Q: Which surface of the target does this binder cover?

A: The target is endoribonuclease YbeY from Tropheryma whipplei. The binder, a 70-residue minibinder, lays its second and third helices across several strands, the loops beside them and one side of a helix. All structures and binding effects here are computed rather than measured, so they may be mistaken.

Q: Here is the target: MTGLLYLQNSSGYNDCYFKTESLVDFLYRTLFIDKGSYLGVSFITAAEMRDLKIKHFGVNEDSDVLSFPIDEIAPGSENSLVYGVLGDIVVCPETVMRQAVRHPFEHEIYLLVVHGFLHLLGFDHSDAPSKKEMFSLQAKLIEDFFALENLGTPSEEITITPDLRPSLGRI

And here is the starting binder: MKEHREVLEELREIAASLPEPDLELNTLIVFFERALEKYEETGKPKYTASLEFAMMNGRKLIAAKRAAAQ

This is the structural model for those sequences.
């Protein structure tokens, strides 16, 4: 694990970190991000999330995850690690709990962190080719992380039909 | 931008006053400095949001450090 992960929880949900530190370490290794790179992952209240949306995006609506990019680096390669101040991934556990998903809350947190991480690295889903590329990579990362951590097979809601999820397009 | 600079300077002052380096505080300073640099260089709205989030975290940490000093 890198010592440069800023992990904080002001959401009121005591057990929402799970294996997020291990997940970030896995993402860094798998996407060839230098261990000295900076990343924030914050768990905040629904009120805080709505305030961010109103203030910075001009909409009064809930979100489960937002990303705030800084350096906008892309993944590296085995022989060329990339360094950056990636930015922040911001998750609202309350919004996640209210969504009618059929997989564990813990697994949804991992999906949102992976999704936000890919957005920090410049992936998007604004057109069909970009969407296919991003969601294919997202599914592969989740499957590999679950295998690494002995979490079982991820739900099809996570890997096969992510574009039917109302929250994942919000950044 | 005066308010953002004031928050950043306060974070730096607190960091300089500590007997040991504080990883959390130094990390936020790095985020803040980089976000400010990107905003000043580009003027793009997305960096305004990133800078404001860094400021929100900075204010929370300043408050926490001042409460602990009491």
């Amino acid at each position: 694990m890198t010592g440069l992960l800023y992990l904080q929880n002001s959401s009121g949900y005591n057990d929402c970190y799970f294996k997020t530190e291990s997940l970030v370490d896995f993402l860094y290794r798998t996407l060839f991000i230098d261990k000295g790179s900076y990343l924030g992952v914050s768990f905040i209240t629904a009120a805080e999330m709505r305030d961010l949306k109103i203030k910075h995006f001009g909409v009064n609506e809930d979100s489960d995850v937002l990303s705030f990019p800084i350096d906008e680096i892309a993944p590296g390669s085995e022989n060329s690690l990339v360094y950056g101040v990636l930015g922040d991934i911001v998750v609202c556990p309350e919004t996640v709990m209210r969504q009618a998903v059929r997989h564990p809350f813990e697994h949804e947190i991992y999906l949102l962190v992976v999704h936000g991480f890919l957005h920090l690295l410049g992936f998007d889903h604004s057109d069909a080719p970009s969407k296919k590329e991003m969601f294919s990579l997202q599914a592969k990362l989740i499957e590999d992380f679950f295998a690494l951590e002995n979490l079982g097979t991820p739900s099809e809601e996570i890997t096969i039909t992510p574009d039917l999820r109302p929250s994942l397009g919000r950044i | 931008m005066k308010e953002h600079r004031e928050v950043l300077e306060e974070l730096r002052e607190i960091a300089a006053s500590l007997p040991e380096p504080d990883l959390e505080l130094n990390t936020l300073i790095v985020f803040f400095e980089r976000a400010l640099e990107k905003y000043e260089e580009t003027g793009k709205p997305k960096y305004t949001a990133s800078l404001e989030f860094a400021m929100m975290n900075g204010r929370k940490l300043i408050a926490a450090k001042r409460a602990a000093a009491q």

So if I introduce L to V at position 23 and R to Y at position 34 of the binder, does binding go down?

A: Yes, it is predicted to drop sharply. Position 23 loses its contact with target G3. Y34 still lies against target I70, D71 and V85, but a hydrogen bond replaces the salt bridge to D71, and binder V30 leaves target Y38. This round cannot separate the two changes, and neither is kept.

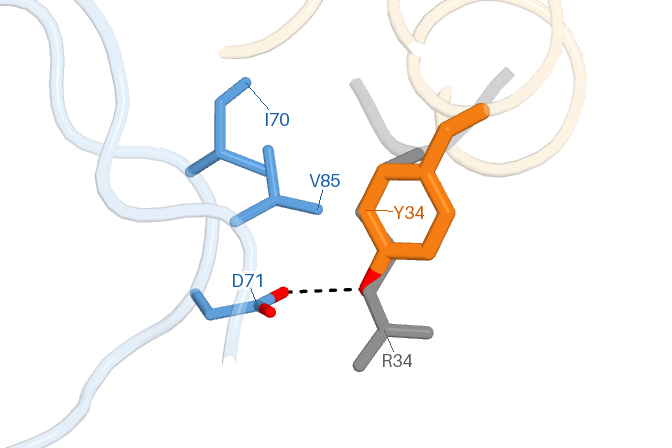
R to Y at position 34, with the old side chain gray, the new one orange, and target I70, D71 and V85 blue. Dashes in these pictures mark polar contacts in a single prediction; a bond that most other predictions lack is treated as absent in the text.

Q: How would you categorise E to D at position 52: affinity-enhancing, reducing or neutral?

A: Affinity-enhancing, by prediction. D52 keeps the salt bridge to target K55 and the contact with target H56, and adds a hydrogen bond to that histidine. Being one carbon shorter, it probably places its carboxylate where it can serve both. Binder F53 and N57 also gain contacts with target S42. This becomes the best design so far.

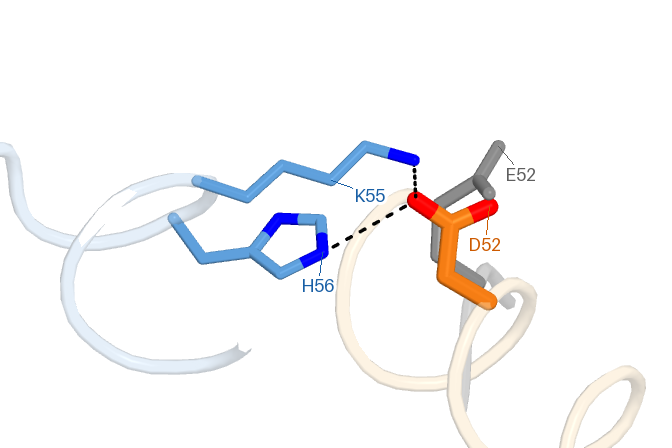
E to D at position 52, beside target K55 and H56.

Q: On top of that, any binding penalty from F to I at position 31?

A: None; the prediction is a bonus. I31 still touches target Y38, L39 and V85, while giving up G40, G87 and D88. Binder Y47 gains a hydrogen bond to the backbone of target I70, though binder S50 and N57 lose hydrogen bonds. A compact hydrophobic group may fit more comfortably than a ring, but the contacts alone don't explain the gain. I31 carries forward.

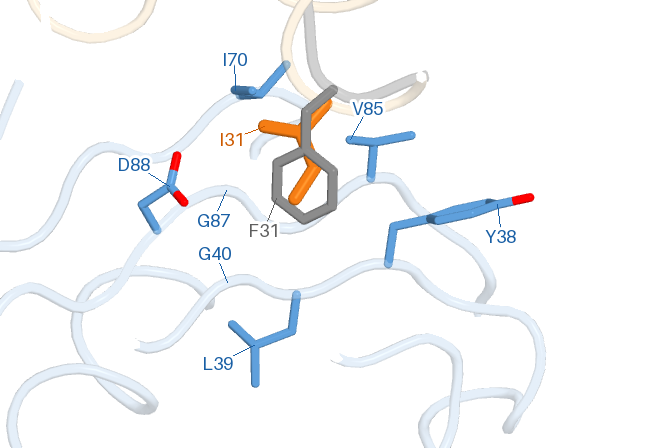
F to I at position 31, among target Y38, L39, G40, V85, G87 and D88.

Q: Does M to G at position 56 undermine what the best design so far does well?

A: No, it keeps pace in the predictions. Removing the side chain ends its contact with target E48, while binder N57 and K60 settle against target Q8. The methionine contact seems dispensable, but with no gain, M56 stays.

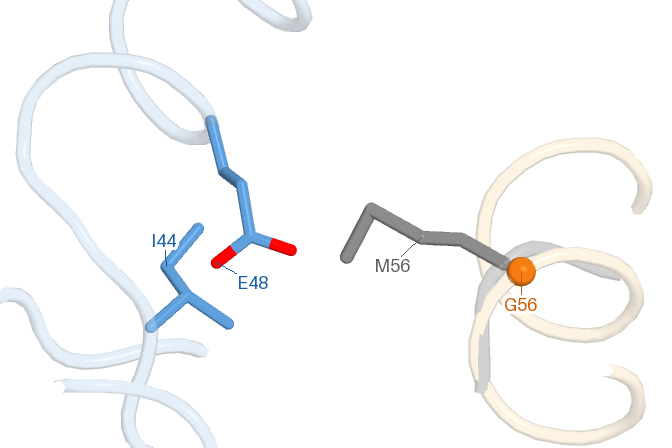
M to G at position 56, near target I44 and E48.

Q: Is binding enhanced by T to I at position 27?

A: No, predicted binding is essentially unaltered. Isoleucine retains threonine's contacts with target L4, Y6 and Y38 and also reaches L5. The extra nonpolar surface apparently buys little, so T27 remains.

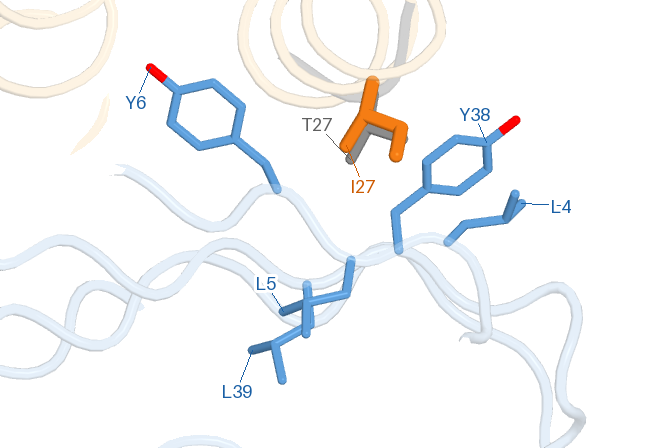
T to I at position 27, with target L4, L5, Y6 and Y38.

Q: Does pairing T to V at position 27 with I to R at position 31 weaken or strengthen the grip?

A: It weakens the modelled grip greatly. V27 touches the same target residues as threonine. R31 forms a salt bridge with target D88 but leaves L39, and binder L28, M56 and N57 each lose an interaction. A plausible cause is that a long, charged side chain among hydrophobic neighbours costs more than its salt bridge repays, though the changes come together. Both are dropped.

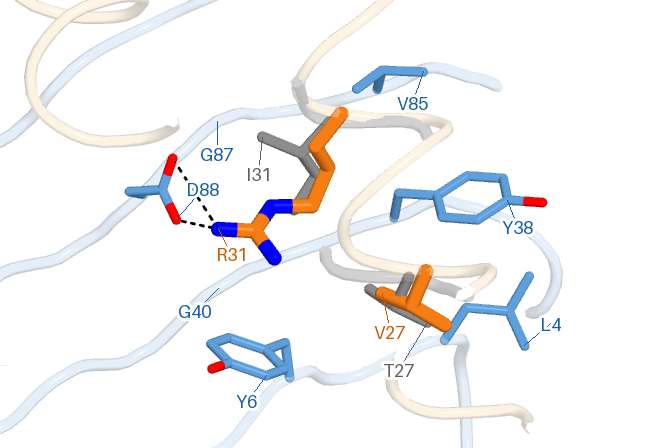
I to R at position 31 and T to V at position 27, with target L4, Y6, Y38, V85 and D88.

Q: If I introduce F to L at position 53 and L to E at position 61, does binding go down?

A: No, it is predicted to go up. L53 still rests on target F68, D88 and V90, without the ring's reach to S42 and L52. Where L61 only grazes target Y6, E61 lies against it and forms a hydrogen bond. Binder N57 also regains a hydrogen bond to target Q8. The smaller hydrophobic group, the polar partner for the tyrosine, or both could be responsible. Both join the best design so far.

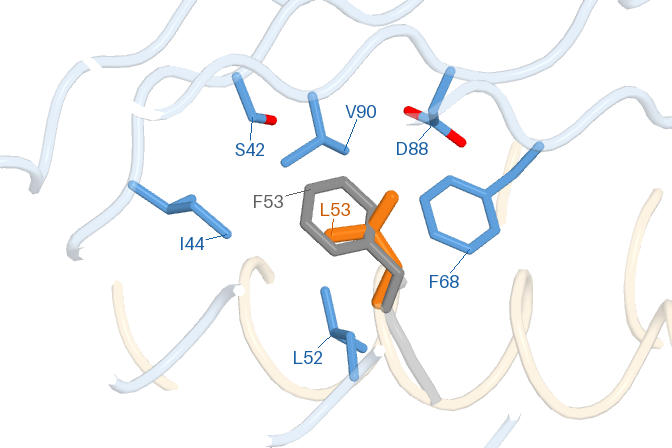
F to L at position 53, among target S42, L52, F68, D88 and V90.

Q: Is T to V at position 27, on its own, affinity-enhancing, reducing or neutral?

A: Neutral, as computed. Valine has nearly the shape of threonine and meets the same target L4, L5, Y6 and Y38, so the hydroxyl seems unnecessary. This points to R31 as the cause of the earlier large drop, although the surrounding design now differs. T27 stays.

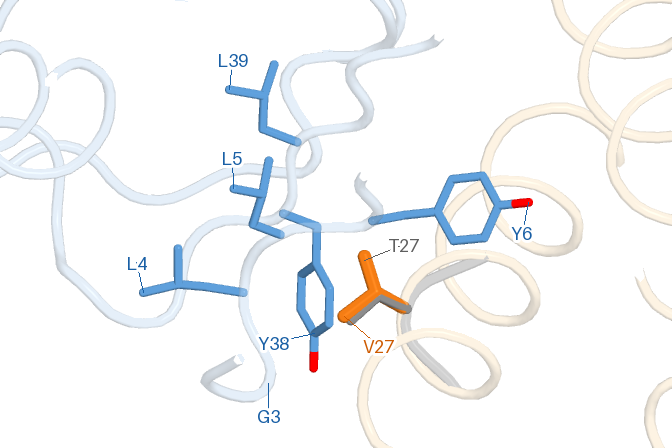
T to V at position 27, against target L4, L5, Y6 and Y38.

Q: Any penalty from E to M at position 24 with T to E at position 48?

A: None is predicted, and no bonus either. M24 turns glancing contacts into firmer ones with target Y6 and L7, while binder N57 loses its packing against target Q8. Binder position 48 only brushes target H56 either way. Neither change is retained.

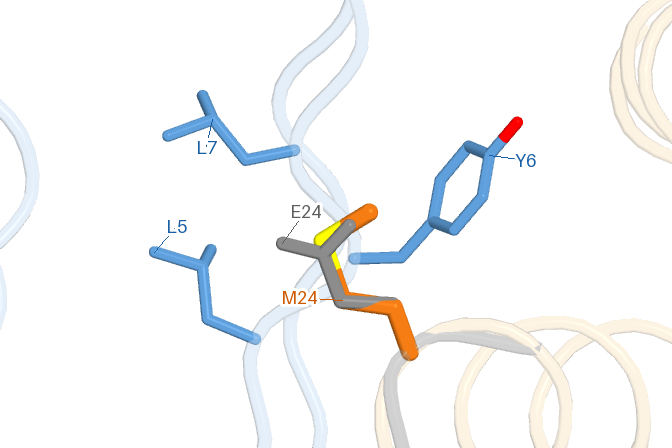
E to M at position 24, alongside target L5, Y6 and L7.

Q: Do E to K at position 9 and T to V at position 48 undermine the best design so far?

A: No, the variant is expected to keep pace. Position 9 is on the first helix and has no lasting contact with the target, which probably explains why reversing its charge is tolerated. V48, like threonine, just skims target H56. The design stays as it is.

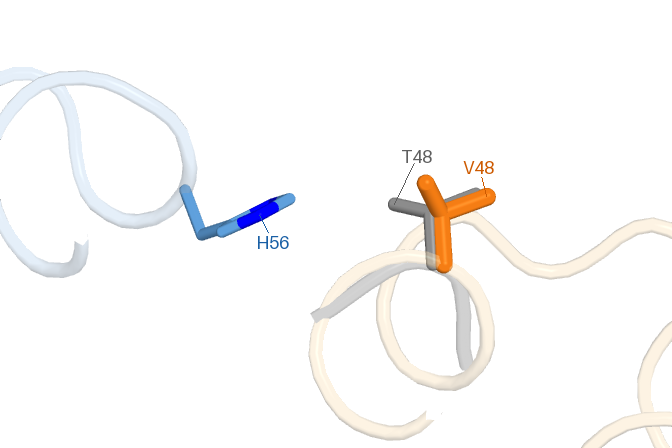
T to V at position 48, near target H56.

Q: Does N to L at position 57 enhance binding?

A: No, computed binding is about the same. Leucine cannot make asparagine's hydrogen bonds to target Q8 and S42, but it lies against both, as well as Y6. Binder M56 also picks up target I44. Added packing may offset the lost polar bonds. N57 is retained.

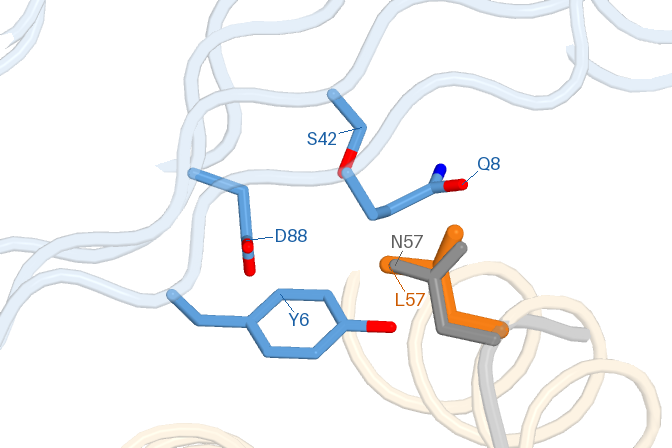
N to L at position 57, with target Y6, Q8, S42 and D88.

Q: Would R to I at position 34 weaken or strengthen the grip?

A: Neither; the predicted grip is essentially unchanged. I34 keeps target V85 but loses I70 and the salt bridge to D71. Binder K38, a helical turn away, now pairs with that aspartate and may compensate. So losing the arginine's salt bridge is unlikely to explain the first round by itself. R34 stays.

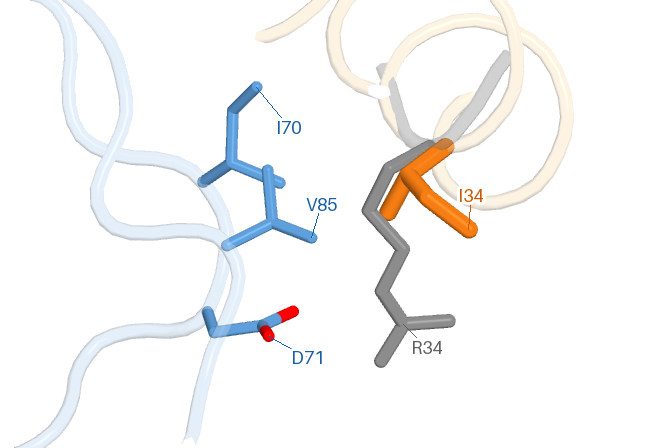
R to I at position 34, facing target I70, D71 and V85.

Q: And if I introduce R to N at position 34, does binding go down?

A: No, it is predicted to hold steady. N34 likewise touches only target V85, and binder K38 again takes over target D71, while binder I31 loses target V85. A smaller residue seems acceptable here whether polar or nonpolar, but this one is not adopted either.

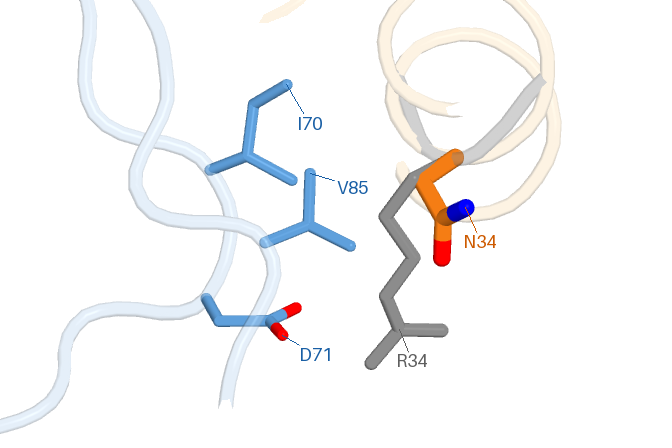
R to N at position 34, beside target I70, D71 and V85.

Q: Which category fits E to V at position 24 with T to Q at position 48: enhancing, reducing or neutral?

A: Neutral for predicted affinity. V24 sits more firmly on target Y6 than glutamate does, Q48 hardly reaches target H56, and binder N57 again loses packing against target Q8. Both changed positions appear peripheral, and they keep their original residues.

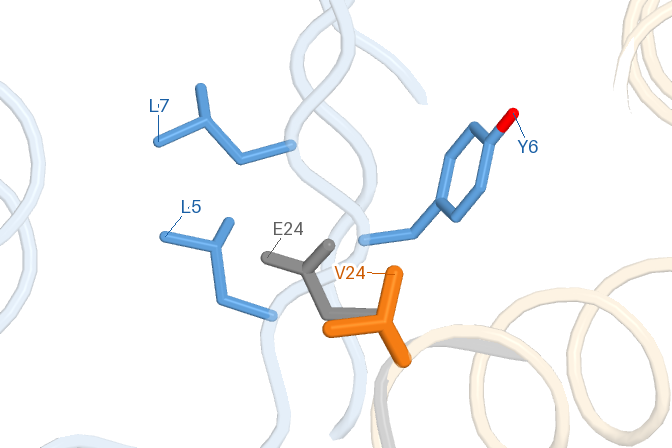
E to V at position 24, next to target L5, Y6 and L7.

Q: Is there a binding penalty for I to V at position 31 plus E to D at position 61?

A: The predictions show neither penalty nor bonus. Each side chain loses a carbon but keeps its character. V31 holds target V85 and lets go of L39. D61 preserves the hydrogen bond to target Y6 and adds one to target Q8, as binder N57 loses its own to that glutamine. The pair is not kept.

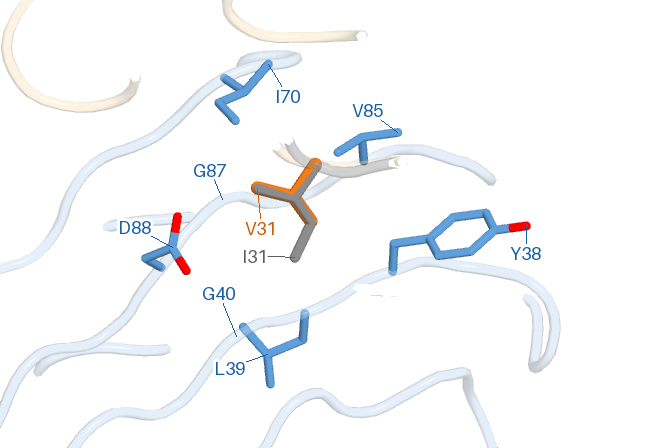
I to V at position 31, among target Y38, L39, G40 and V85.

Q: Does L to F at position 28 undermine what already works?

A: No, modelled binding keeps pace. The ring meets only target Y6, just as leucine does. Small shifts elsewhere may cancel: binder I31 gains target Y38, for example, while binder S50 loses target I70. L28 remains.

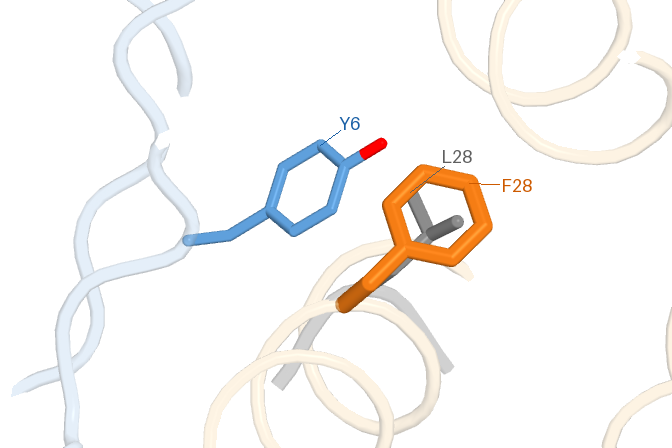
L to F at position 28, against target Y6.

Q: Is binding enhanced by S to F at position 50?

A: No, it is essentially unaltered in the predictions. Serine touches only target I70, whereas phenylalanine spreads over F68, P69 and I70. However, binder Y47 loses its packing and backbone hydrogen bond with target I70, so the ring seems to gain at its neighbour's expense. S50 stays.

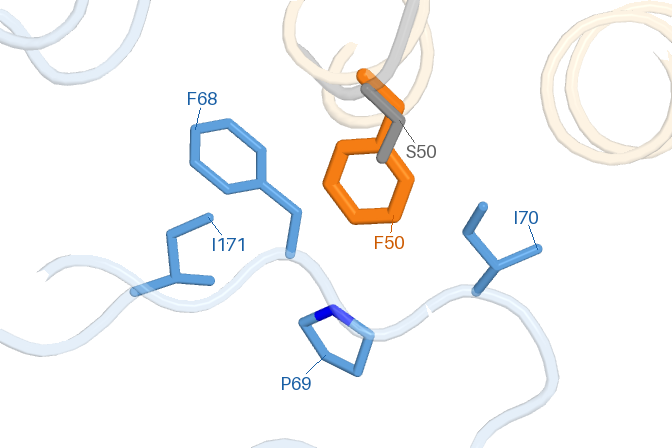
S to F at position 50, with target F68, P69 and I70.

Q: Could you tell me whether L to M at position 23 with E to D at position 24 weakens or strengthens the grip?

A: Neither; the expected grip is much the same. L23 has no lasting target contact in this design, and M23 merely grazes target L4. D24, like glutamate, only skims target L5, Y6 and L7. Neither change is carried forward.

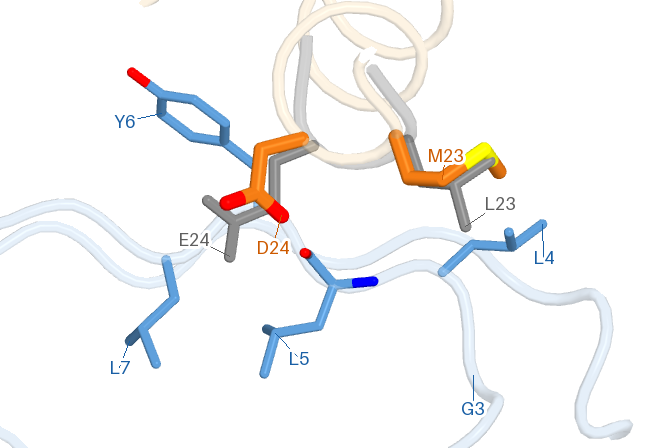
L to M at position 23 and E to D at position 24, near target G3, L4, L5, Y6 and L7.

Q: Which design comes out best overall?

A: The one combining F to I at position 31, E to D at position 52, F to L at position 53 and L to E at position 61. It is predicted to bind far better than the start, and its interface is modelled with confidence.

Its sequence is: MKEHREVLEELREIAASLPEPDLELNTLIVIFERALEKYEETGKPKYTASLDLAMMNGRKEIAAKRAAAQ

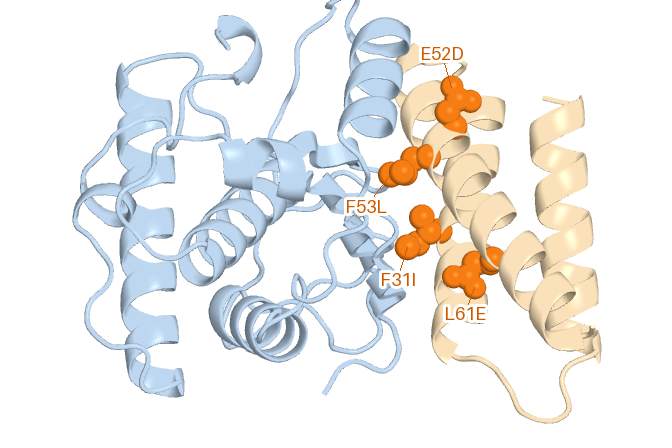
The whole final complex, with the target pale blue, the binder pale orange, and side chains that differ from the start as orange spheres.

Q: So what does this target want from a binder?

A: The predictions favor moderately sized hydrophobic side chains in the middle of the interface: binder I31 against target L39 and V85, and binder L53 against target F68 and V90. Binder T27 and L28 cover target Y6, with valine or isoleucine also tolerated at 27.

Around these, they favor well-placed polar groups. The short acid at binder position 52 engages target K55 and H56. Binder E61 hydrogen-bonds to target Y6, though its contribution cannot be separated from that of L53. Binder Y47 bonds to the target loop at I70 and E72, and binder R34, K46 and K60 pair with target D71, E72 and E48 respectively. Smaller residues can serve at 34, apparently because binder K38 steps in.

The main things to avoid are arginine at position 31 and the combination of valine at 23 with tyrosine at 34. Extra nonpolar contact at binder positions 24, 27, 50 or 57 brings no predicted gain, so how a side chain fits seems to matter more than how much of the target it touches.